# Reading a nanobody interface on a DUF5611 protein

The surface this nanobody covers is mostly helical, bordered by strand and loop, and mixes hydrophobic side chains with polar and charged ones. It belongs to a DUF5611 domain-containing protein from Euryarchaeota. All structures and binding outcomes here are computed, and none is measured.

Target sequence: MQEYPVKRTHIKVLPENITAKITEHFGAAPVEKDGWFTISYGALESMQVKLGDAKKSIIIATVSKQGIEDEQVILDTNKRFRRYLDDVTGYSTKERVKKAKSVE

Starting nanobody (VHH): EVQLVESGGRLVRTGGSLRLSCAASGFTINNYAMGWFRQAPGKEREVVAAIVVQLAIPTHASFVKGRFTISRDNAKNTVYLQMNSLKPEDTAVYYCAANGNGRLYREEEFDYWGQGTQVTVSS

The predicted pose of the binder on its target:
């Protein structure tokens, strides 16, 4: 389970975008339960996303399928996941790396 | 700057188990595909397992199916290879490697490499 900070410019739209961007990037309608929005896609048996407690972050829990031999499925899944994160958080993958290092 | 340091390689008996570790520094593994490769004496280096770290999506070579498991710990910036049911043909130097966005099984797509750790499986 990982928490991803959301850029200040994206906090206001976060409650809408947390699900709207799932549909945009994964083409799947999330199922909501107890504040968690859940899909299955590609190499992910499940991806569950919720708002962080302060509504300034998102929390993502993933369960990956085992035994996937088609690496294109894996690469496509990872590409969509990165695009979802970039779009919702307002940070690129590169920017998120810098923020993770600054925490330690 | 960028370093991958493997550890855990040693002599074990056939049927034994071993866990290899690869500690990364100078970059965050979460944005990479990480891989384990091995090279046995007189053979070409070959992919053993790889993982898309951010999603913990693993792939394993068919010759290790059910015996080896790749995993990661983002908090420790480390990947692991759990090796069970070891056989003499698993004897090799095991390398950790990092791949930014290339194909998971192609050695030339990996940007960073460790120095290797020797695994020896005796009869």
């Amino acid at each position: 389970m990982q928490e991803y900070p959301v850029k200040r410019t994206h906090i206001k739209v976060l409650p809408e975008n947390i699900t709207a961007k799932i549909t945009e990037h994964f083409g799947a309608a999330p199922v909501e339960k107890d504040g968690w929005f859940t899909i299955s896609y590609g190499a992910l048996e499940s991806m569950q996303v919720k708002l962080g407690d302060a509504k300034k972050s998102i929390i993502i829990a993933t369960v990956s399928k085992q035994g996937i031999e088609d690496e294109q499925v894996i690469l496509d899944t990872n590409k969509r996941f990165r695009r979802y994160l970039d779009d919702v958080t307002g940070y690129s993958t590169k920017e998120r790396v810098k923020k993770a290092k600054s925490v330690e | 700057e960028v370093q991958l340091v493997e550890s855990g390689g040693r002599l074990v008996r056939t049927g034994g188990s071993l866990r290899l570790s690869c500690a990364a520094s100078g970059f965050t593994i979460n944005n990479y595909a990480m891989g384990w490769f091995r090279q046995a004496p007189g053979k070409e280096r070959e992919v053993v397992a790889a993982i898309v770290v951010q999603l913990a999506i693993p792939t394993h070579a068919s010759f290790v199916k059910g015996r080896f498991t790749i995993s990661r710990d983002n908090a420790k910036n480390t990947v692991y290879l759990q090796m069970n049911s070891l056989k003499p043909e698993d004897t090799a130097v095991y390398y950790c490697a990092a791949n930014g966005n290339g194909r998971l099984y192609r050695e030339e797509e990996f940007d960073y490499w460790g120095q290797g750790t020797q695994v020896t499986v005796s009869s």

Numbering runs sequentially along each chain, without an antibody scheme. At the start, the binder's CDR2 loop lays V52, Q54, L55 and I57 across target A43, L44, I74, T77, N78 and F81. CDR3 gathers around target E71, and CDR1 reaches target V97. Each candidate is made from the working design, the best so far, and compared with it.

## 1. A56L

Is any binding benefit predicted from A56L?

None; it is a predicted liability and is dropped. Binder A56, in CDR2, makes a backbone hydrogen bond to target S64, whereas the leucine candidate cannot be placed reliably on the target. Leucine offers the same backbone groups, so the old contact does not explain the loss.

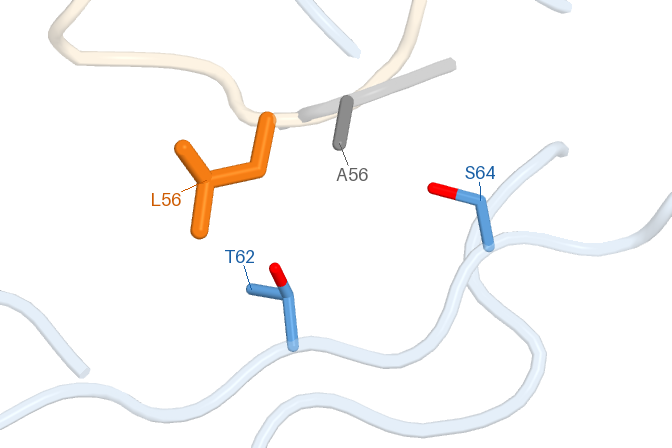
A56L near target T62 and S64, with the old side chain gray, the new one orange and target residues blue. In every panel, a dashed line is a polar contact in that particular model; the text counts only contacts that most of the models share.

## 2. L55H+T59F

Suppose someone claims that L55H+T59F binds better than the working design. Does the prediction agree or disagree?

It disagrees: modelled binding is worse, and neither change is kept. Binder L55 nestles against target L44, T77, N78 and F81, with a backbone hydrogen bond to target S64, while binder T59 only grazes target I68 and I74. The candidate has no dependable bound arrangement. Polar histidine may suit that largely greasy site poorly, but its effect cannot be separated from that of T59F.

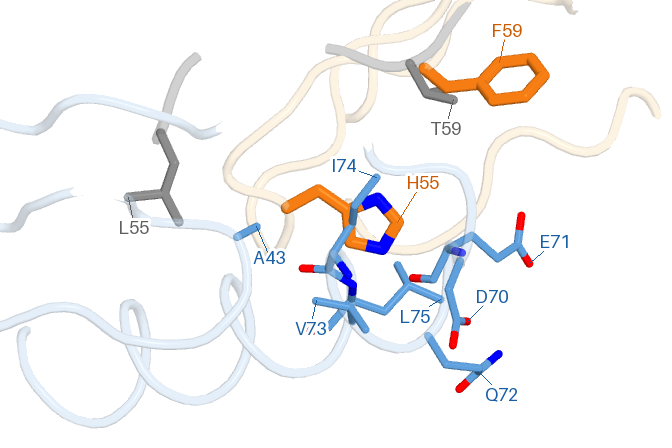
L55H+T59F laid onto the earlier design's pose, with target residues including A43, E71, I74 and L75.

## 3. V52I

Hypothetically, would V52I make this nanobody worse or better at binding?

Far better, by prediction, and it becomes the working design. Binder V52 rests against target I74 and N78, and I52 keeps the N78 contact. Elsewhere, binder N30 gains a hydrogen bond to target Q2, binder I57 reaches target L44, and binder K65 forms a salt bridge with target E69. The extra carbon may help by adjusting how the whole nanobody sits.

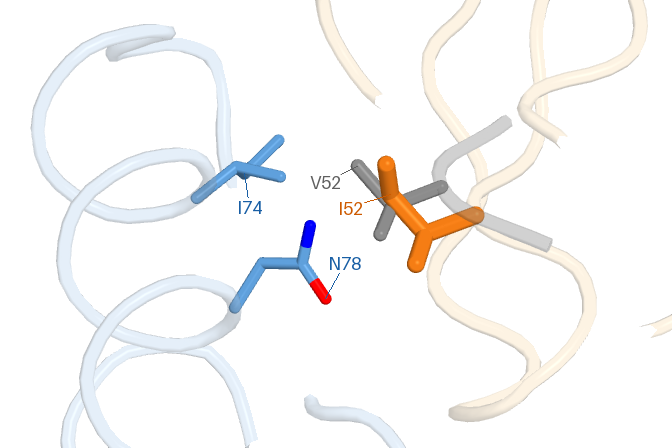
V52I beside target I74 and N78.

## 4. P58N

You are deciding whether to order the P58N candidate. Is it expected to bind better or worse than the working design?

Worse; predicted binding drops, so proline stays. Binder P58 only brushes target S64 and I74. Asparagine adds a hydrogen bond to target Q66, but binder A56 loses its backbone bond to target S64, and binder I57 leaves target L44. Proline's rigid ring probably holds these CDR2 neighbors in position.

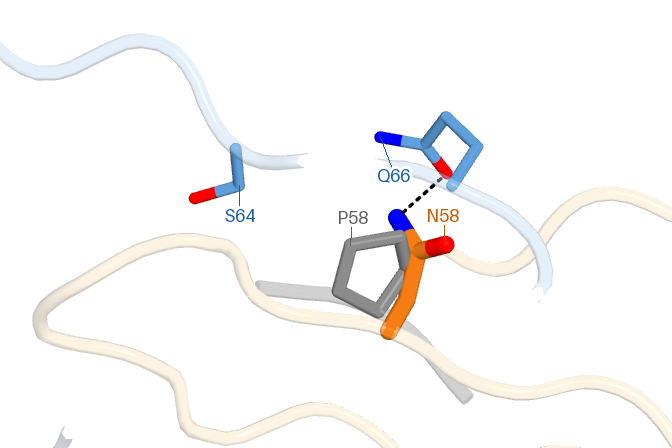
P58N with target S64 and Q66.

## 5. Q54L

Is predicted binding impaired by Q54L?

Yes, it is severely impaired in the model, and the change is rejected. Binder Q54 lies against target F81 and makes a backbone hydrogen bond to target Q2. Leucine contacts target F81 and R82 but lacks that bond. Binder N31 gains target T93, yet binder A56 and I57 lose target S64 and L44, respectively. This spot between helix and strand seems to suit a side chain with a polar tip.

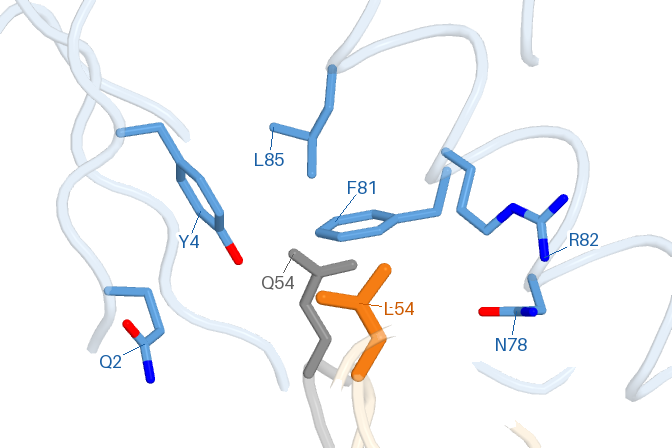
Q54L among target Q2, Y4, N78, F81, R82 and L85.

## 6. A56G+E109Y

What is your best estimate: does A56G+E109Y strengthen, weaken or preserve binding?

It strengthens binding, by the computed estimate, and both changes are carried forward. Binder G56 retains the backbone bond to target S64, while position 109 in CDR3 has no lasting target contact before or after. The gains lie elsewhere: binder Y32 meets target V97, and binder Y112 hydrogen-bonds to target K101. The effect looks indirect, and neither change can take the credit alone.

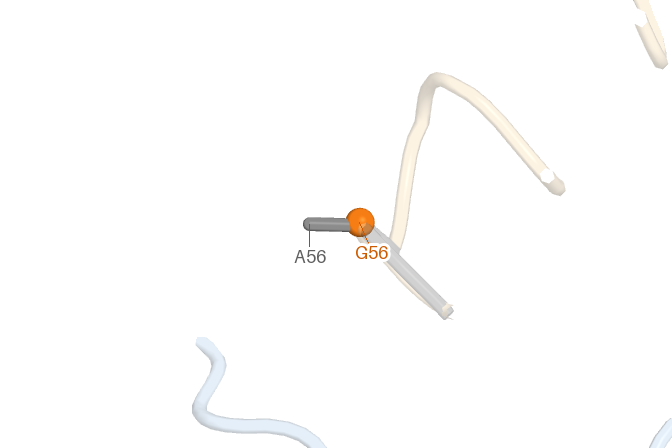
A56G, with no target residue close enough to be drawn.

## 7. I52T

Does I52T bring any predicted binding benefit?

None; it is a large predicted liability, so isoleucine stays. Binder I52 sits against target N78, but with threonine the model finds no convincing placement for the nanobody. Threonine is about the size of the original valine and carries a hydroxyl, so lost bulk and added polarity may both matter.

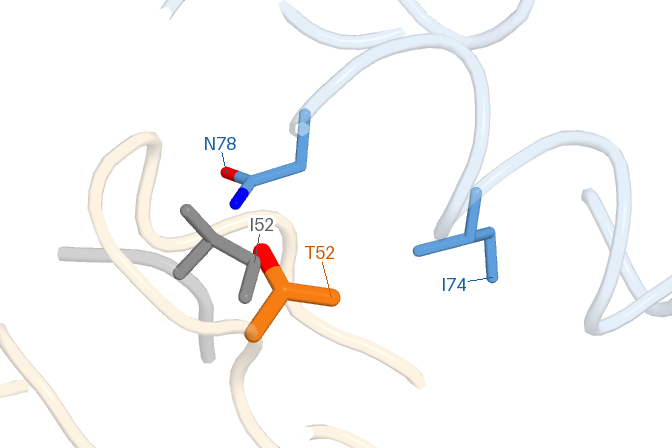
I52T next to target I74 and N78.

## 8. P58I

A colleague proposes that P58I is a better binder than the working design. Would the model agree or disagree?

It would disagree: predicted binding is worse, and the change is discarded. Binder P58 skims target S64 and I68, while isoleucine makes no consistent contact. Binder R103 gains packing against target L75, but binder N31 loses its hydrogen bond and packing with target R96. Polar and hydrophobic replacements have now both fallen short, suggesting that proline contributes backbone shape.

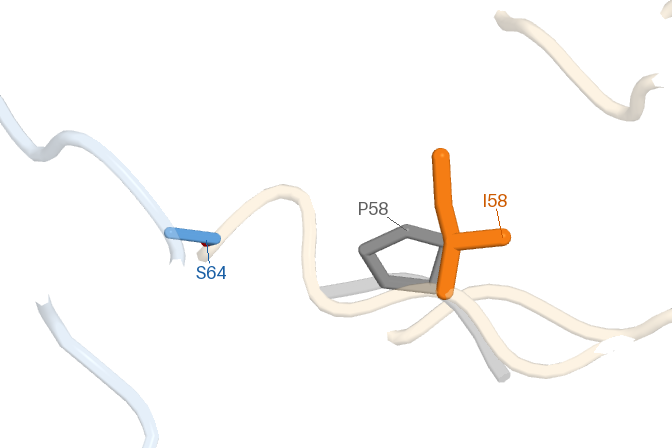
P58I near target S64.

## 9. G26A

In principle, would G26A make binding worse or better?

Neither, according to the prediction, and the working design keeps glycine. Binder G26, in CDR1, lightly touches target A100 and K101. Alanine does likewise and also brushes target E104. This edge of the interface apparently has room for a methyl group but little use for it.

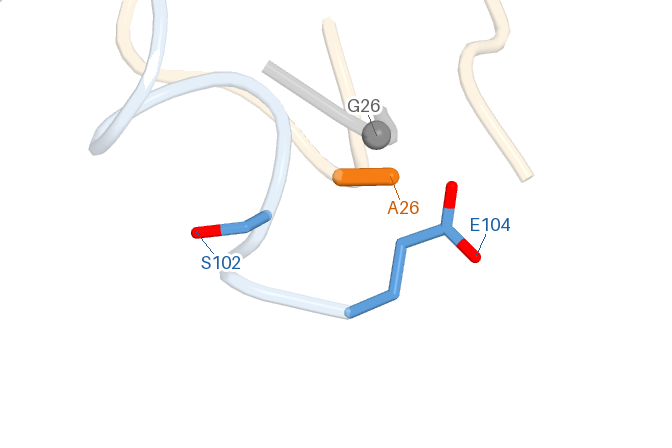
G26A with target S102 and E104.

## 10. N30L+I57N

Before ordering N30L+I57N, should you expect it to bind better or worse than the working design?

Far worse; predicted binding drops sharply, and the pair is set aside. Binder N30 hydrogen-bonds to target Q2, and binder I57 fits against target A43, L44 and I74. The candidate's position on the target is uncertain. Leucine removes a hydrogen-bonding side chain and asparagine brings an amide to a hydrophobic patch, so either or both could be responsible.

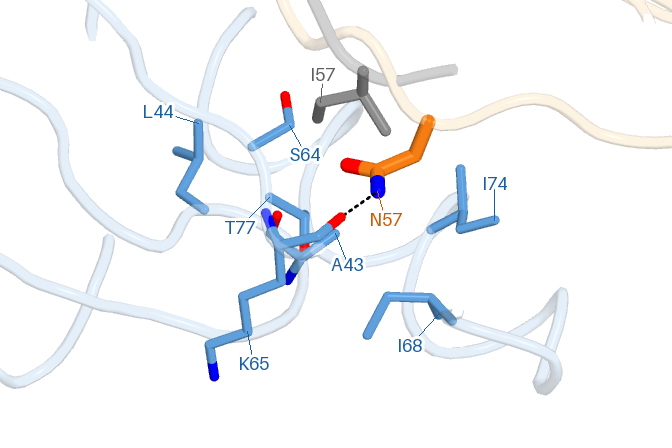
I57N amid target residues including A43, L44, I74 and T77.

## 11. I52R+I57M

Does I52R+I57M impair modelled binding?

Yes, the predicted impairment is large, so both isoleucines remain. Binder I52 contacts target N78, and binder I57 covers target A43, L44 and I74. Once they are replaced, no trustworthy complex emerges. A long, charged arginine plausibly fits badly at position 52, although flexible methionine may share the blame.

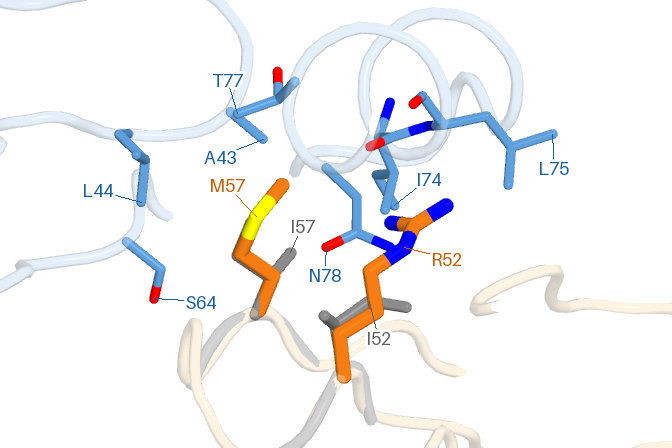
I52R+I57M laid onto the earlier design's pose, with target residues including A43, L44, I74 and N78.

## 12. R103M

By your best estimate, does R103M strengthen, weaken or preserve binding?

It weakens binding, by this prediction, and is not kept. In the working design, binder R103 of CDR3 only grazes target L75, and methionine finds no steady partner. Binder N31 also loses its contacts with target R96, and binder Y32 leaves target V97. Arginine's charge may be useful near target E71, its salt-bridge partner at the start, though that does not directly explain the CDR1 losses.

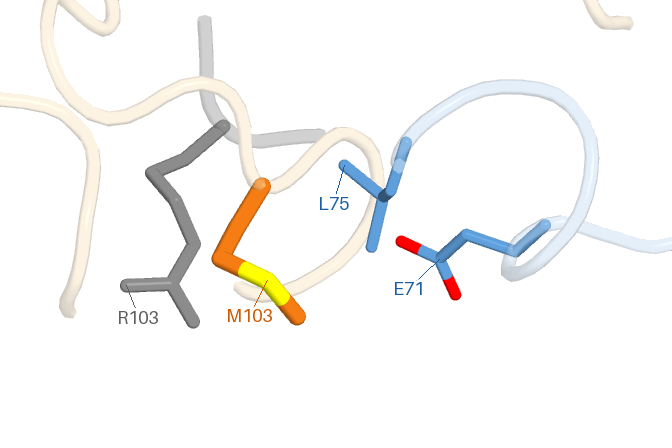
R103M beside target E71 and L75.

## 13. G56Y

Is any binding benefit expected from G56Y?

Yes, a predicted benefit, and this candidate becomes the working design. Binder Y56 keeps glycine's backbone bond to target S64. Binder R103 settles onto target L75, while binder N31 gives up target R96. The ring shows no contact of its own, so the cause of the gain is unclear. Size alone evidently cannot explain the earlier result with leucine.

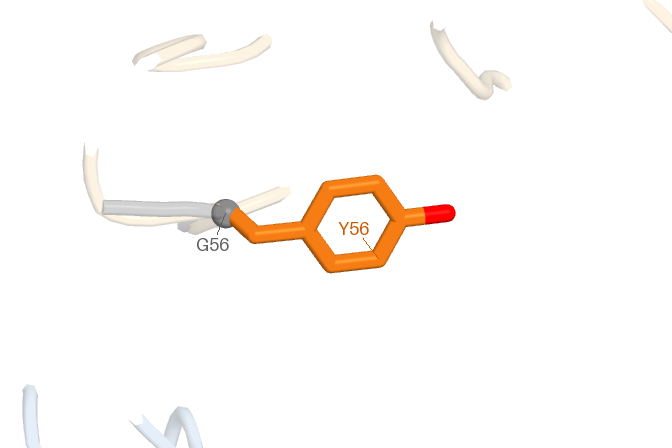
G56Y, with no target residue near enough to appear.

## 14. N31V+R103G

Consider the claim that N31V+R103G binds better than the working design. Agree or disagree?

Disagree; it is predicted to bind worse and is dropped. In CDR1, binder V31 preserves asparagine's backbone bond to target R82 and its packing with target V97, and adds target T93. Binder R103 here has a salt bridge to target E71 and leans on target L75, whereas glycine scarcely reaches either. Losing arginine is the likelier cause, in line with R103M, but N31V is not tested alone.

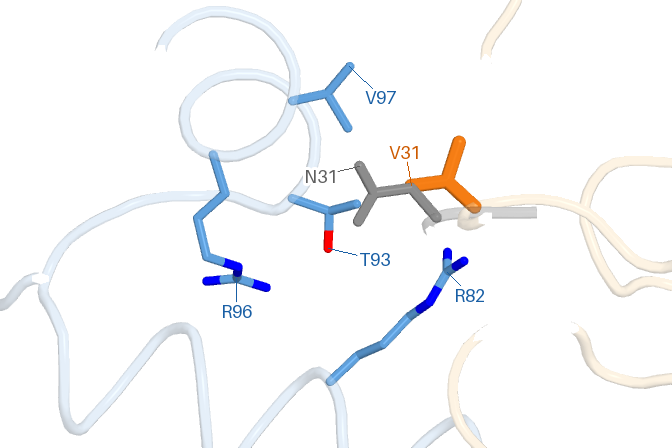
N31V with target R82, T93, R96 and V97.

## 15. N31D+L104N

If the nanobody carried N31D+L104N, would it be worse or better at binding?

Far worse in the model, so neither change is adopted. Binder D31 retains the contacts with target R82 and V97. Binder L104 presses against target E71 and I74 and makes a backbone bond to that glutamate, but N104 only skims target E71 and L75.

CDR2 contacts shift too: binder L55 trades its backbone bond from target T62 to S64, and binder Q54 and I57 lose target Q2 and L44, respectively. Binder K65 gains a salt bridge to target E69. Lost leucine packing may unseat the loops, though aspartate's new charge could also contribute.

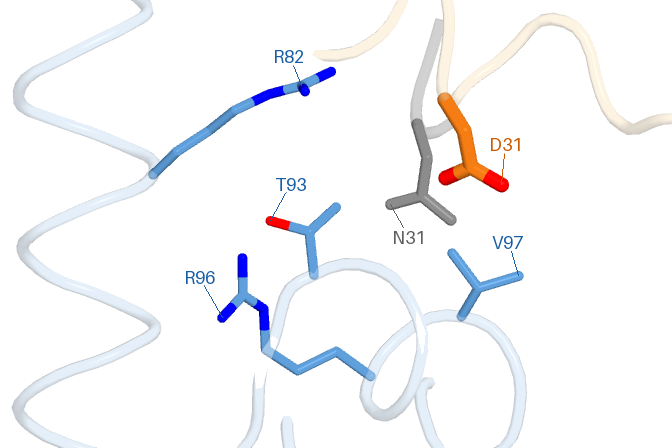
N31D near target R82, T93, R96 and V97.

## 16. Y105K

You are weighing an order for Y105K. Is it predicted to bind better or worse than the working design?

Neither; predicted binding is about the same, and tyrosine stays. At this CDR3 position, both residues hydrogen-bond to the backbone of target E69 and lie against target E71. Lysine loses the packing with target E69, which its positive charge may offset in these acidic surroundings.

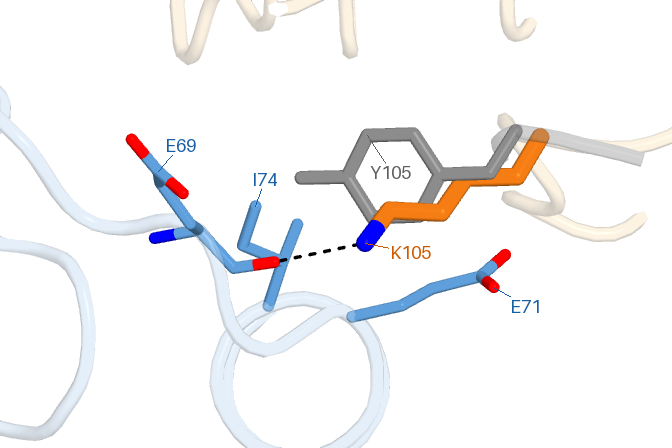
Y105K beside target E69, E71 and I74.

## What the predictions favor on this target

The best design overall is candidate 13, which carries V52I+A56Y+E109Y relative to the start. It is predicted to bind far better than the starting nanobody, and its interface is modelled with confidence.

Final sequence: EVQLVESGGRLVRTGGSLRLSCAASGFTINNYAMGWFRQAPGKEREVVAAIIVQLYIPTHASFVKGRFTISRDNAKNTVYLQMNSLKPEDTAVYYCAANGNGRLYREEYFDYWGQGTQVTVSS

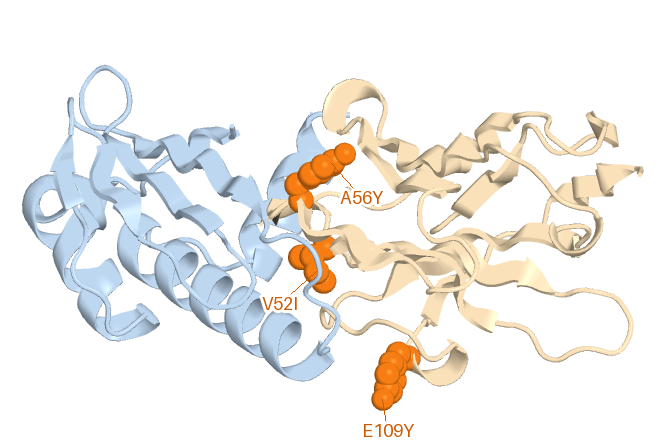
The whole final complex, with the target pale blue, the binder pale orange and side chains that differ from the start as orange spheres.

The predictions favor a hydrophobic CDR2 core, with binder I52, L55 and I57 covering target A43, L44, I74, N78 and F81. Isoleucine at 52 has the most direct support, since positions 55 and 57 are changed only in pairs. Beside this core, they favor polar binder Q54, which hydrogen-bonds to target Q2 and Y4, and binder P58, probably for loop shape. Binder position 56 meets target S64 through its backbone, and tyrosine fares best of the residues tried.

In CDR3, the favored arrangement sets positive R103 against target E71 and L75, with hydrophobic L104 on target E71 and I74. Binder position 105 accepts tyrosine or lysine. Binder N30, N31 and G100 extend the interface to target Q2, R82 and V97, though their individual importance is untested.

The predictions argue against polar or charged residues at the binder's hydrophobic positions, leucine at 54 or 56, and giving up P58 or R103.